User: The target is holo-[acyl-carrier-protein] synthase from Actinomycetes, with this sequence: MTVVGIGVDLVHVPSFADQLEQPGTTFATAFLPGERSDVRSRPSDSARHFAVRWAAKEAVVKAWSASLHGEPPVMDEQVHHLIEVVADAWGRPRIRLHGEVAKHLDGHALEVSLSHDGDYAIAYVVLSR

The starting design is a 92-residue minibinder: SSEDEARELFELAVREFEESFERLEDLVEEIKDVEEAERLVRLFESAFNDFMDRILRLVRRSNDAAVEEFLALRRRYQGLFDRLWREIRERS

The predicted pose of the binder on its target:
């Protein structure tokens, strides 16, 4: 496996929560039913759990963009809904890709780390092939 | 070659962490509550160290030459974090 991209994203949770509540927001459309169900099962921390998943999606986009160095961008459309954060049986996060993103990154692997403290969430991603 | 791959990976990591650390510095300057600033730096530093541990494991499996460069990068950032911690503590 060769690392071809790295992405890091830092999210201010209260600002993200405000944006998520705006009518017509694209942020709400970024989350798949499974993600919304997972977050809603923890209502006291819902904004934080959404924010950390957003950070993960952004980190994937950054890592993918970095892996395309010297190639035309494929970033004309929003892809956040094609990047799903799922937890394994032990609660460890991983990335599941869908649609065009899954096709473009076929044969690649993603490692993700998520954490939060106070008003901030951070995610980082390693993209390998 | 494995040396070219290591250099490309190093350049990627340098670019990503420089951008992220600059954002961290800006946020720390904006945050008036010293305890909030400390929590942010602790969060970022912990995530950075965990991320570096993961990269080093991957690199050791495939590219020994890159290991030393990533160890040097980690040491550089330890120095940057130490400086940022000093600046925050001097506010109180």
């Amino acid at each position: 496996m060769t690392v071809v991209g790295i992405g890091v994203d830092l999210v201010h949770v209260p600002s993200f929560a405000d944006q998520l509540e705006q009518p017509g927001t694209t942020f709400a459309t970024a989350f798949l039913p499974g993600e919304r169900s997972d977050v809603r099962s923890r209502p006291s921390d819902s904004a934080r759990h959404f924010a950390v998943r957003w950070a993960a999606k952004e980190a994937v986009v950054k890592a993918w963009s970095a892996s395309l160095h010297g190639e035309p961008p494929v970033m004309d459309e929003q892809v956040h809904h094609l990047i799903e954060v799922v937890a394994d049986a032990w609660g460890r996060p991983r990335i599941r890709l869908h649609g065009e993103v899954a096709k473009h990154l076929d044969g690649h692997a993603l490692e993700v780390s998520l954490s939060h403290d106070g008003d901030y969430a951070i995610a980082y991603v390693v993209l390998s092939r | 070659s494995s040396e070219d791959e290591a250099r490309e990976l190093f350049e990627l990591a340098v670019r990503e962490f420089e951008e992220s650390f600059e954002r961290l510095e800006d946020l720390v300057e904006e945050i008036k509550d010293v305890e909030e600033a400390e929590r942010l730096v602790r969060l970022f530093e912990s995530a950075f160290n965990d991320f570096m541990d993961r990269i080093l494991r991957l690199v050791r499996r495939s590219n020994d030459a890159a290991v030393e460069e990533f160890l040097a990068l980690r040491r550089r950032y330890q120095g940057l974090f130490d400086r940022l911690w000093r600046e925050i503590r001097e506010r109180s």

How does it sit on the target?

Advisor: Two binder helices lie across a largely hydrophobic face of the target's strands. Helix 1 follows the target's N-terminal strand from Thr2 to Val8. Helix 2 covers the target's Tyr120, Ile122, Tyr124 and Val126, with polar links to its Ser113 and Glu111. All structures and outcomes here come from a structural model, so they are plausible predictions that no experiment has checked.

User: What does L9I do in helix 1?

Advisor: This mutant is predicted to bind much more tightly and becomes the current lead. Leu9 touches the target's Val3 and Ile6, whereas Ile9 keeps only Val3, and the binder's Leu12 picks up Ile6. The branched side chain may let its neighbor settle better, though the contacts hardly explain so large a gain.

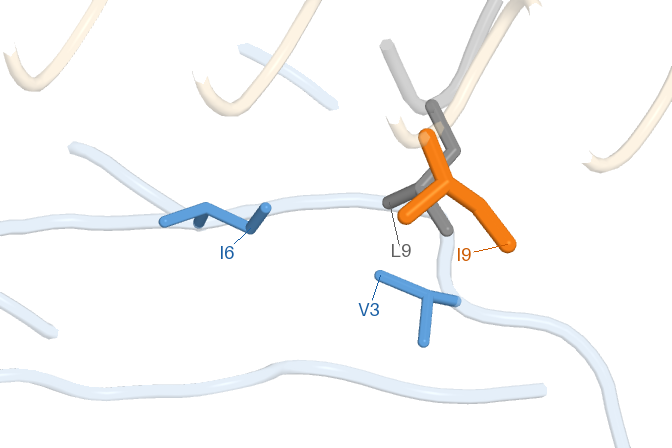
L9I beside the target's Val3 and Ile6, with the old side chain gray, the new one orange and target residues blue. The close-ups each come from a single predicted structure, whose polar contacts are dashed; the text follows the consensus of the predictions, so the two can differ.

User: What about E8R, next door?

Advisor: The calculation disfavors it. Glu8 has no lasting contact with the target, and Arg8 only grazes its Val3. The binder's Glu36 gains the target's Tyr120 while Leu43 loses its Ala121. The reversed charge finds no partner, but the cause of the decline is unclear.

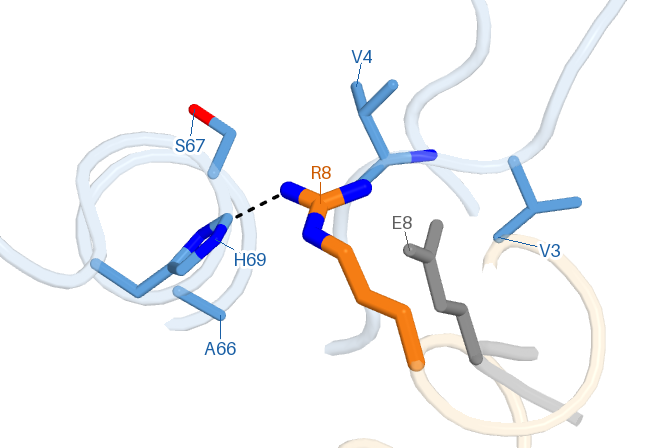
E8R with the target's Val3, Val4 and Ala66.

User: And L12I, a turn further along?

Advisor: It is predicted to bind more weakly. Leu12 lies along the target's Val4, Gly5 and Ile6. Ile12 keeps Ile6 and reaches the target's Ala66 but leaves the other two, suggesting that branching near the backbone fits this strand less well.

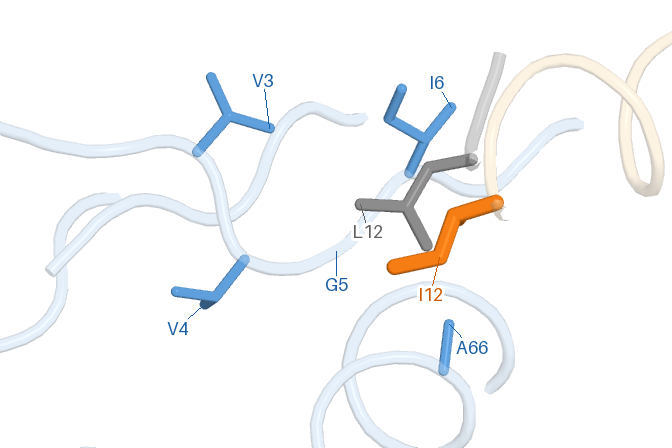
L12I with the target's Val4, Gly5, Ile6 and Ala66.

User: How does L12F compare?

Advisor: By the model, it is far less likely to bind. Phe12 trades leucine's whole stretch of strand for the target's Ala66, and the binder's Glu16 loses the target's Ile6. The ring is probably too bulky to lie where leucine does.

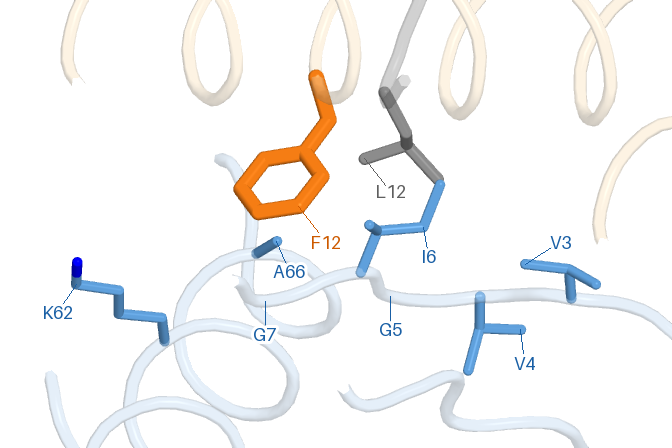
L12F with the target's Val4 to Gly7, Lys62 and Ala66.

User: What happens with R54L in helix 2?

Advisor: Predicted binding weakens. Arg54 forms a salt bridge with the target's Glu111 and both hydrogen-bonds to and rests against its Tyr124. Leu54 touches the target's Glu111 and Val126 but can make neither polar bond. Helix 1 contacts also rearrange, with Leu12 leaving the target's Val4 and Ile6.

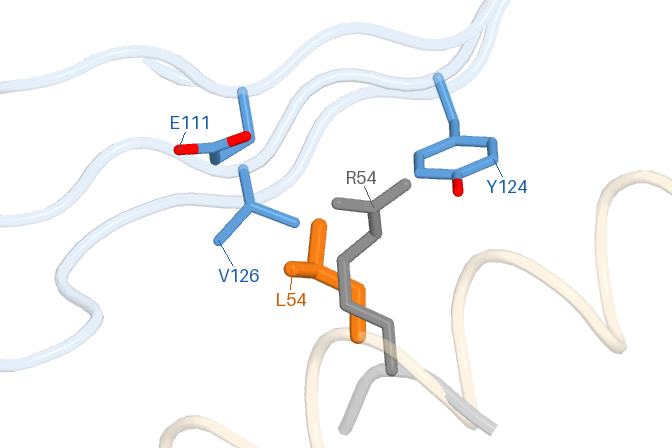
R54L with the target's Glu111, Tyr124 and Val126.

User: What does F17L do in helix 1?

Advisor: This mutant is less likely to bind, by the model. Phe17 rests on the target's Val8, while Leu17 loses that contact and only brushes its Tyr124. The binder's Asp50 also loses a hydrogen bond to that tyrosine. Leucine seems too small for the space.

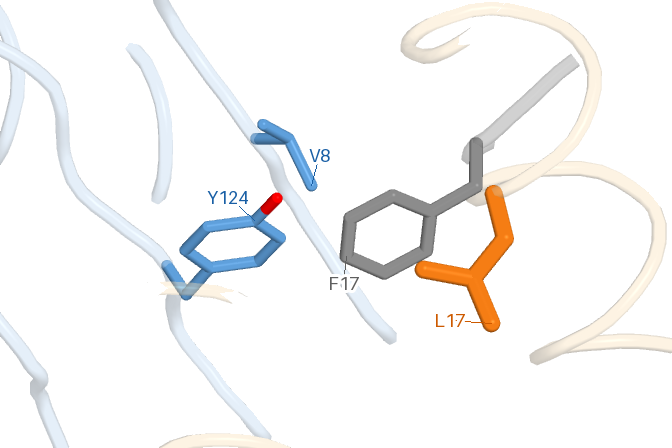
F17L with the target's Val8 and Tyr124.

User: And L27I?

Advisor: The calculation strongly disfavors it. Leu27 lightly touches the target's Leu10 and Tyr120, and Ile27 sits against Tyr120 alone, while the binder's Leu12 loses the target's Ile6. These modest shifts do not account for the size of the drop.

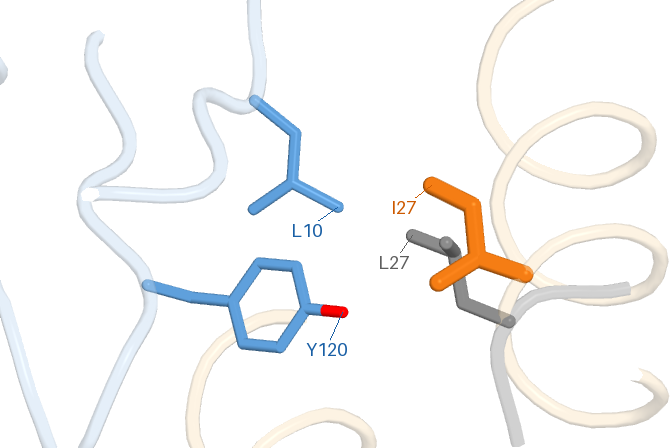
L27I with the target's Leu10 and Tyr120.

User: How does R54V fare?

Advisor: It is predicted to bind more weakly than the current lead. Val54 still touches the target's Glu111, but arginine's salt bridge and its hydrogen bond to the target's Tyr124 are gone. As with leucine, nonpolar contact appears to be a poor substitute.

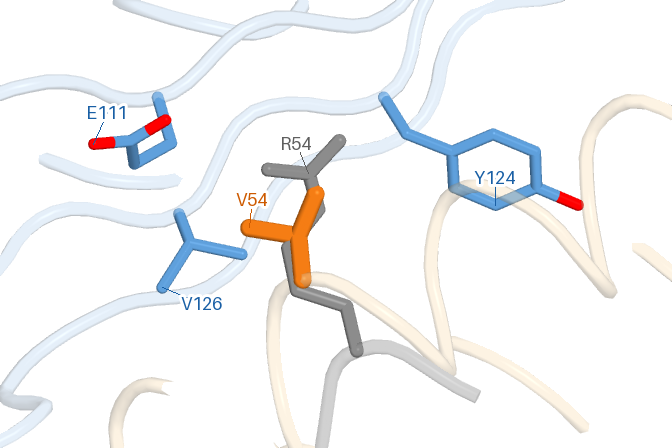
R54V with the target's Glu111, Tyr124 and Val126.

User: What about E16D?

Advisor: The model makes binding far less likely. Glu16 runs along the target's Ile6, Gly7 and Val8 and hydrogen-bonds to the Val8 backbone. With Asp16, the binder has no reliable placement. Aspartate keeps the charge but is a carbon shorter, so it may fall short of that backbone.

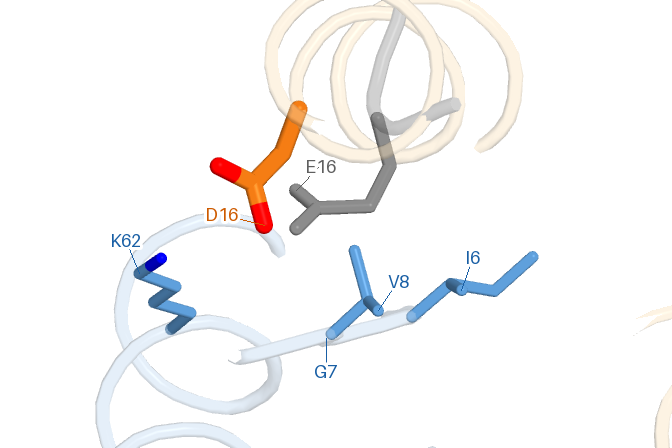
E16D with the target's Ile6, Gly7, Val8 and Lys62.

User: What does L43S do in helix 2?

Advisor: Predicted binding is much weaker. Leu43 nestles among the target's Ser115, His116, Tyr120, Ala121 and Ile122, and with serine the model cannot settle on a bound arrangement. A small polar side chain presumably leaves this patch unfilled.

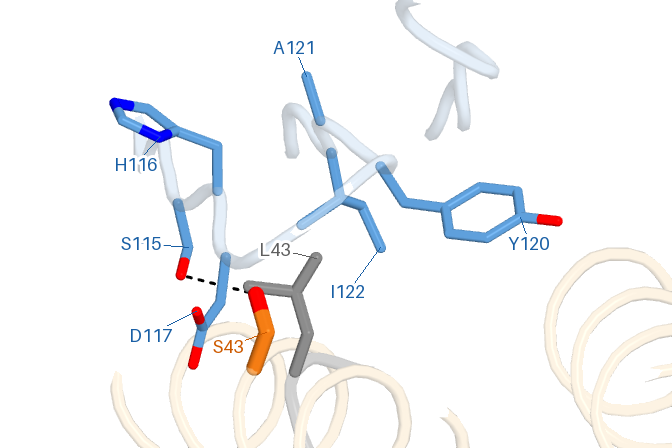
L43S with the target's Ser115 to Asp117 and Tyr120 to Ile122.

User: And F51Y?

Advisor: It is heavily disfavored by the calculation. Phe51 sits against the target's Ile6, Tyr124 and Val126, whereas the mutant's position on the target is uncertain. The added hydroxyl may be crowded, or buried without a hydrogen-bond partner.

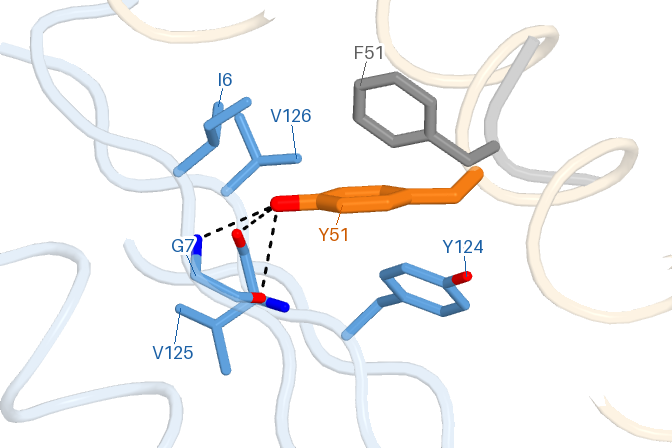
F51Y with the target's Ile6, Tyr124 and Val126.

User: How does R54H turn out?

Advisor: By the model, it is less likely to bind. His54 hydrogen-bonds to the target's Glu111 and touches its Val126, but the salt bridge disappears, and neither this residue nor the binder's Asp50 now hydrogen-bonds to the target's Tyr124. All three replacements suggest that arginine's reach and charge matter together.

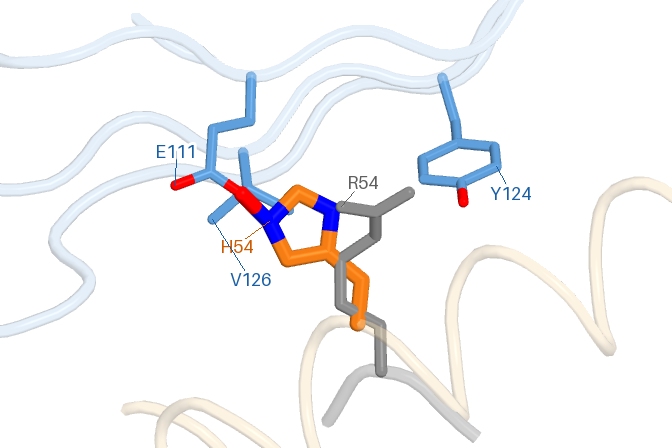
R54H with the target's Glu111, Tyr124 and Val126.

User: What about D50F?

Advisor: This mutant is predicted to bind far more weakly. Asp50 lies against the target's Tyr124 and hydrogen-bonds to it, while Phe50 yields no trustworthy complex. A ring cannot replace that bond and may be too large for the site.

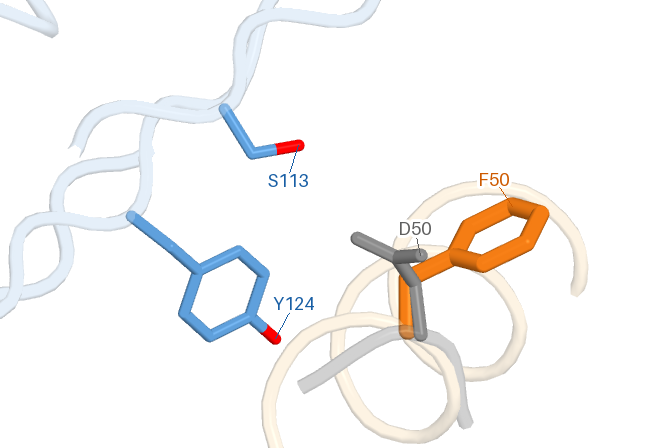
D50F with the target's Ser113 and Tyr124.

User: What does E16L do?

Advisor: The calculation goes strongly against it. Leucine cannot make glutamate's side-chain hydrogen bond to the backbone of the target's Val8, and the model finds no dependable way to dock the mutant. Although the neighboring target side chains are hydrophobic, the backbone there seems to need a polar partner.

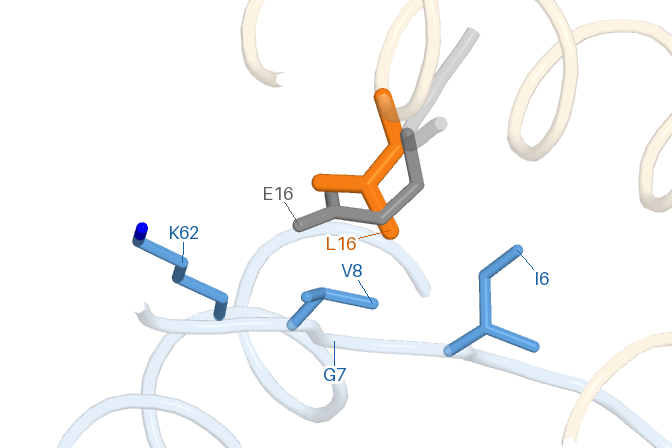
E16L with the target's Ile6, Gly7, Val8 and Lys62.

User: And L27R?

Advisor: Binding is predicted to be much weaker. In place of leucine's light touch on the target's Leu10 and Tyr120, Arg27 contacts and hydrogen-bonds to its His12 and Tyr120. The new bonds leave the loss unexplained, though both mutations here give up the slight contact with Leu10.

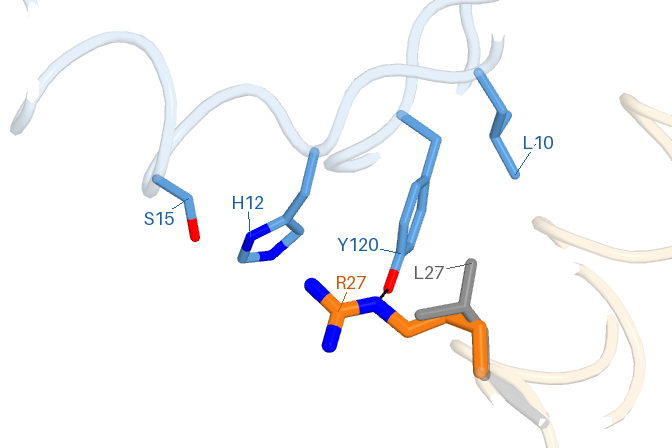
L27R with the target's Leu10, His12 and Tyr120.

User: How does S20T in helix 1 fare?

Advisor: The calculation strongly favors it, and it joins L9I in the current lead. Ser20 only skims the target's Val8, whereas Thr20 rests against it. The extra methyl group probably fills a small hydrophobic gap.

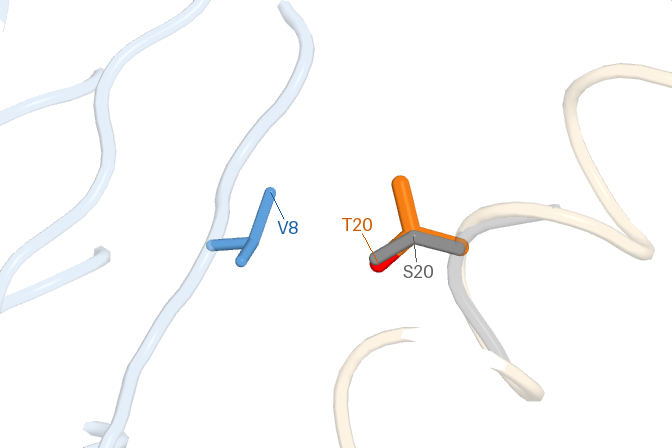
S20T with the target's Val8.

User: What happens with E16Q?

Advisor: It is far less likely to bind, by the model. In the current lead, Glu16 also forms a salt bridge with the target's Lys62. Gln16 keeps the hydrogen bond to the target's Val8 backbone but loses that bridge, and the binder's Leu27 and Arg39 lose contacts too. Taken with aspartate and leucine, this suggests the position needs both length and negative charge.

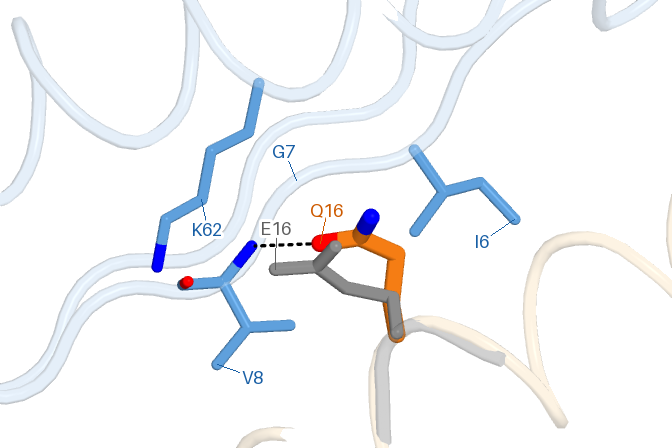
E16Q with the target's Ile6, Gly7, Val8 and Lys62.

User: What about L58V in helix 2?

Advisor: The mutant is disfavored by the calculation. Leu58 just reaches the target's Val3, Glu111 and Val126, and the shorter Val58 holds no consistent contact. Even a light touch at the rim appears to help.

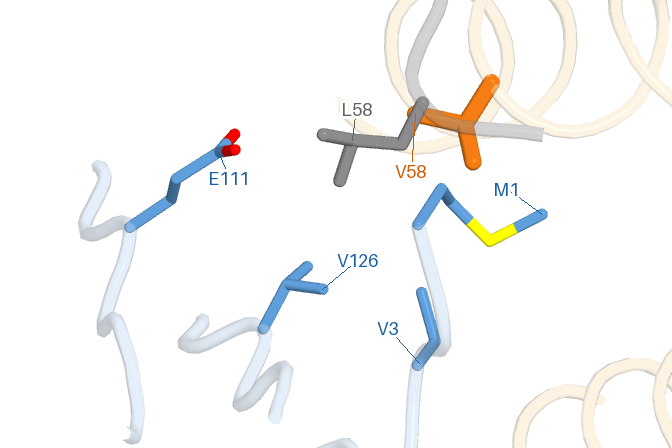
L58V with the target's Val3, Glu111 and Val126.

User: And F17W?

Advisor: It is predicted to bind much more tightly and becomes the current lead. Trp17 keeps phenylalanine's contact with the target's Val8 and extends to its Tyr124, while the binder's Arg54 settles against the target's Glu111. The larger ring seems to span the two strands, consistent with the smaller leucine faring worse.

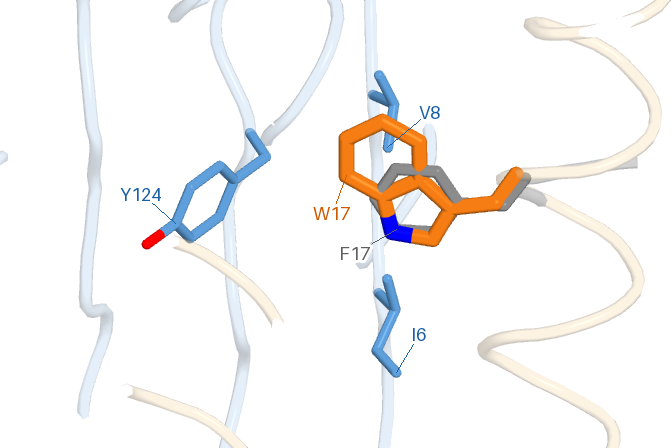
F17W with the target's Ile6, Val8 and Tyr124.

User: Which design comes out best overall?

Advisor: L9I/S20T/F17W is predicted to bind far more tightly than the start, and the model is confident of its interface. Its sequence is: SSEDEAREIFELAVREWEETFERLEDLVEEIKDVEEAERLVRLFESAFNDFMDRILRLVRRSNDAAVEEFLALRRRYQGLFDRLWREIRERS

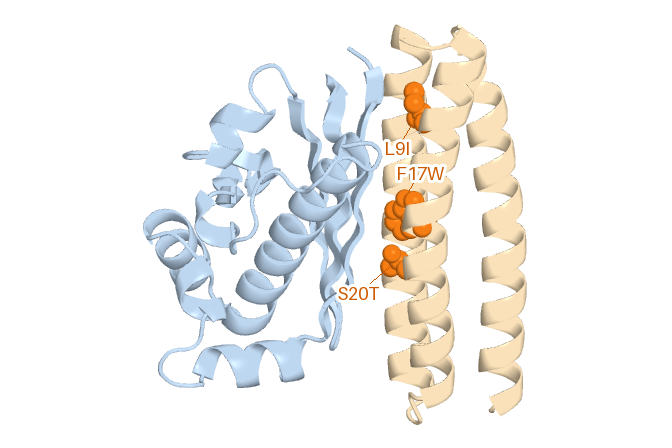
The whole final complex, with the target pale blue, the binder pale orange and the side chains changed by L9I/S20T/F17W as orange spheres.

User: What does this target want from a binder?

Advisor: The predictions favor closely fitted hydrophobic side chains with a few well-placed charges. In binder helix 1, that means Ile9 and Leu12 along the target's Val3 to Ile6, Thr20 and a large aromatic Trp17 over its Val8, and Leu27 near its Tyr120. In helix 2, Leu43 covers the patch around the target's Ile122, Phe51 meets its Ile6, Tyr124 and Val126, and Leu58 reaches the rim.

The favored polar anchors on the binder are Glu16, for the target's Val8 backbone and Lys62; Asp50, for its Ser113 and Tyr124; and Arg54, for its Glu111 and Tyr124.

The predictions argue against shortening or neutralizing Glu16 or Arg54, shrinking binder positions 17, 43 or 58, putting a ring at 12 or 50, adding a hydroxyl at 51, and placing arginine at 8 or 27. Similar residues need judging site by site: isoleucine is favored over leucine at binder position 9, but disfavored at 12 and 27.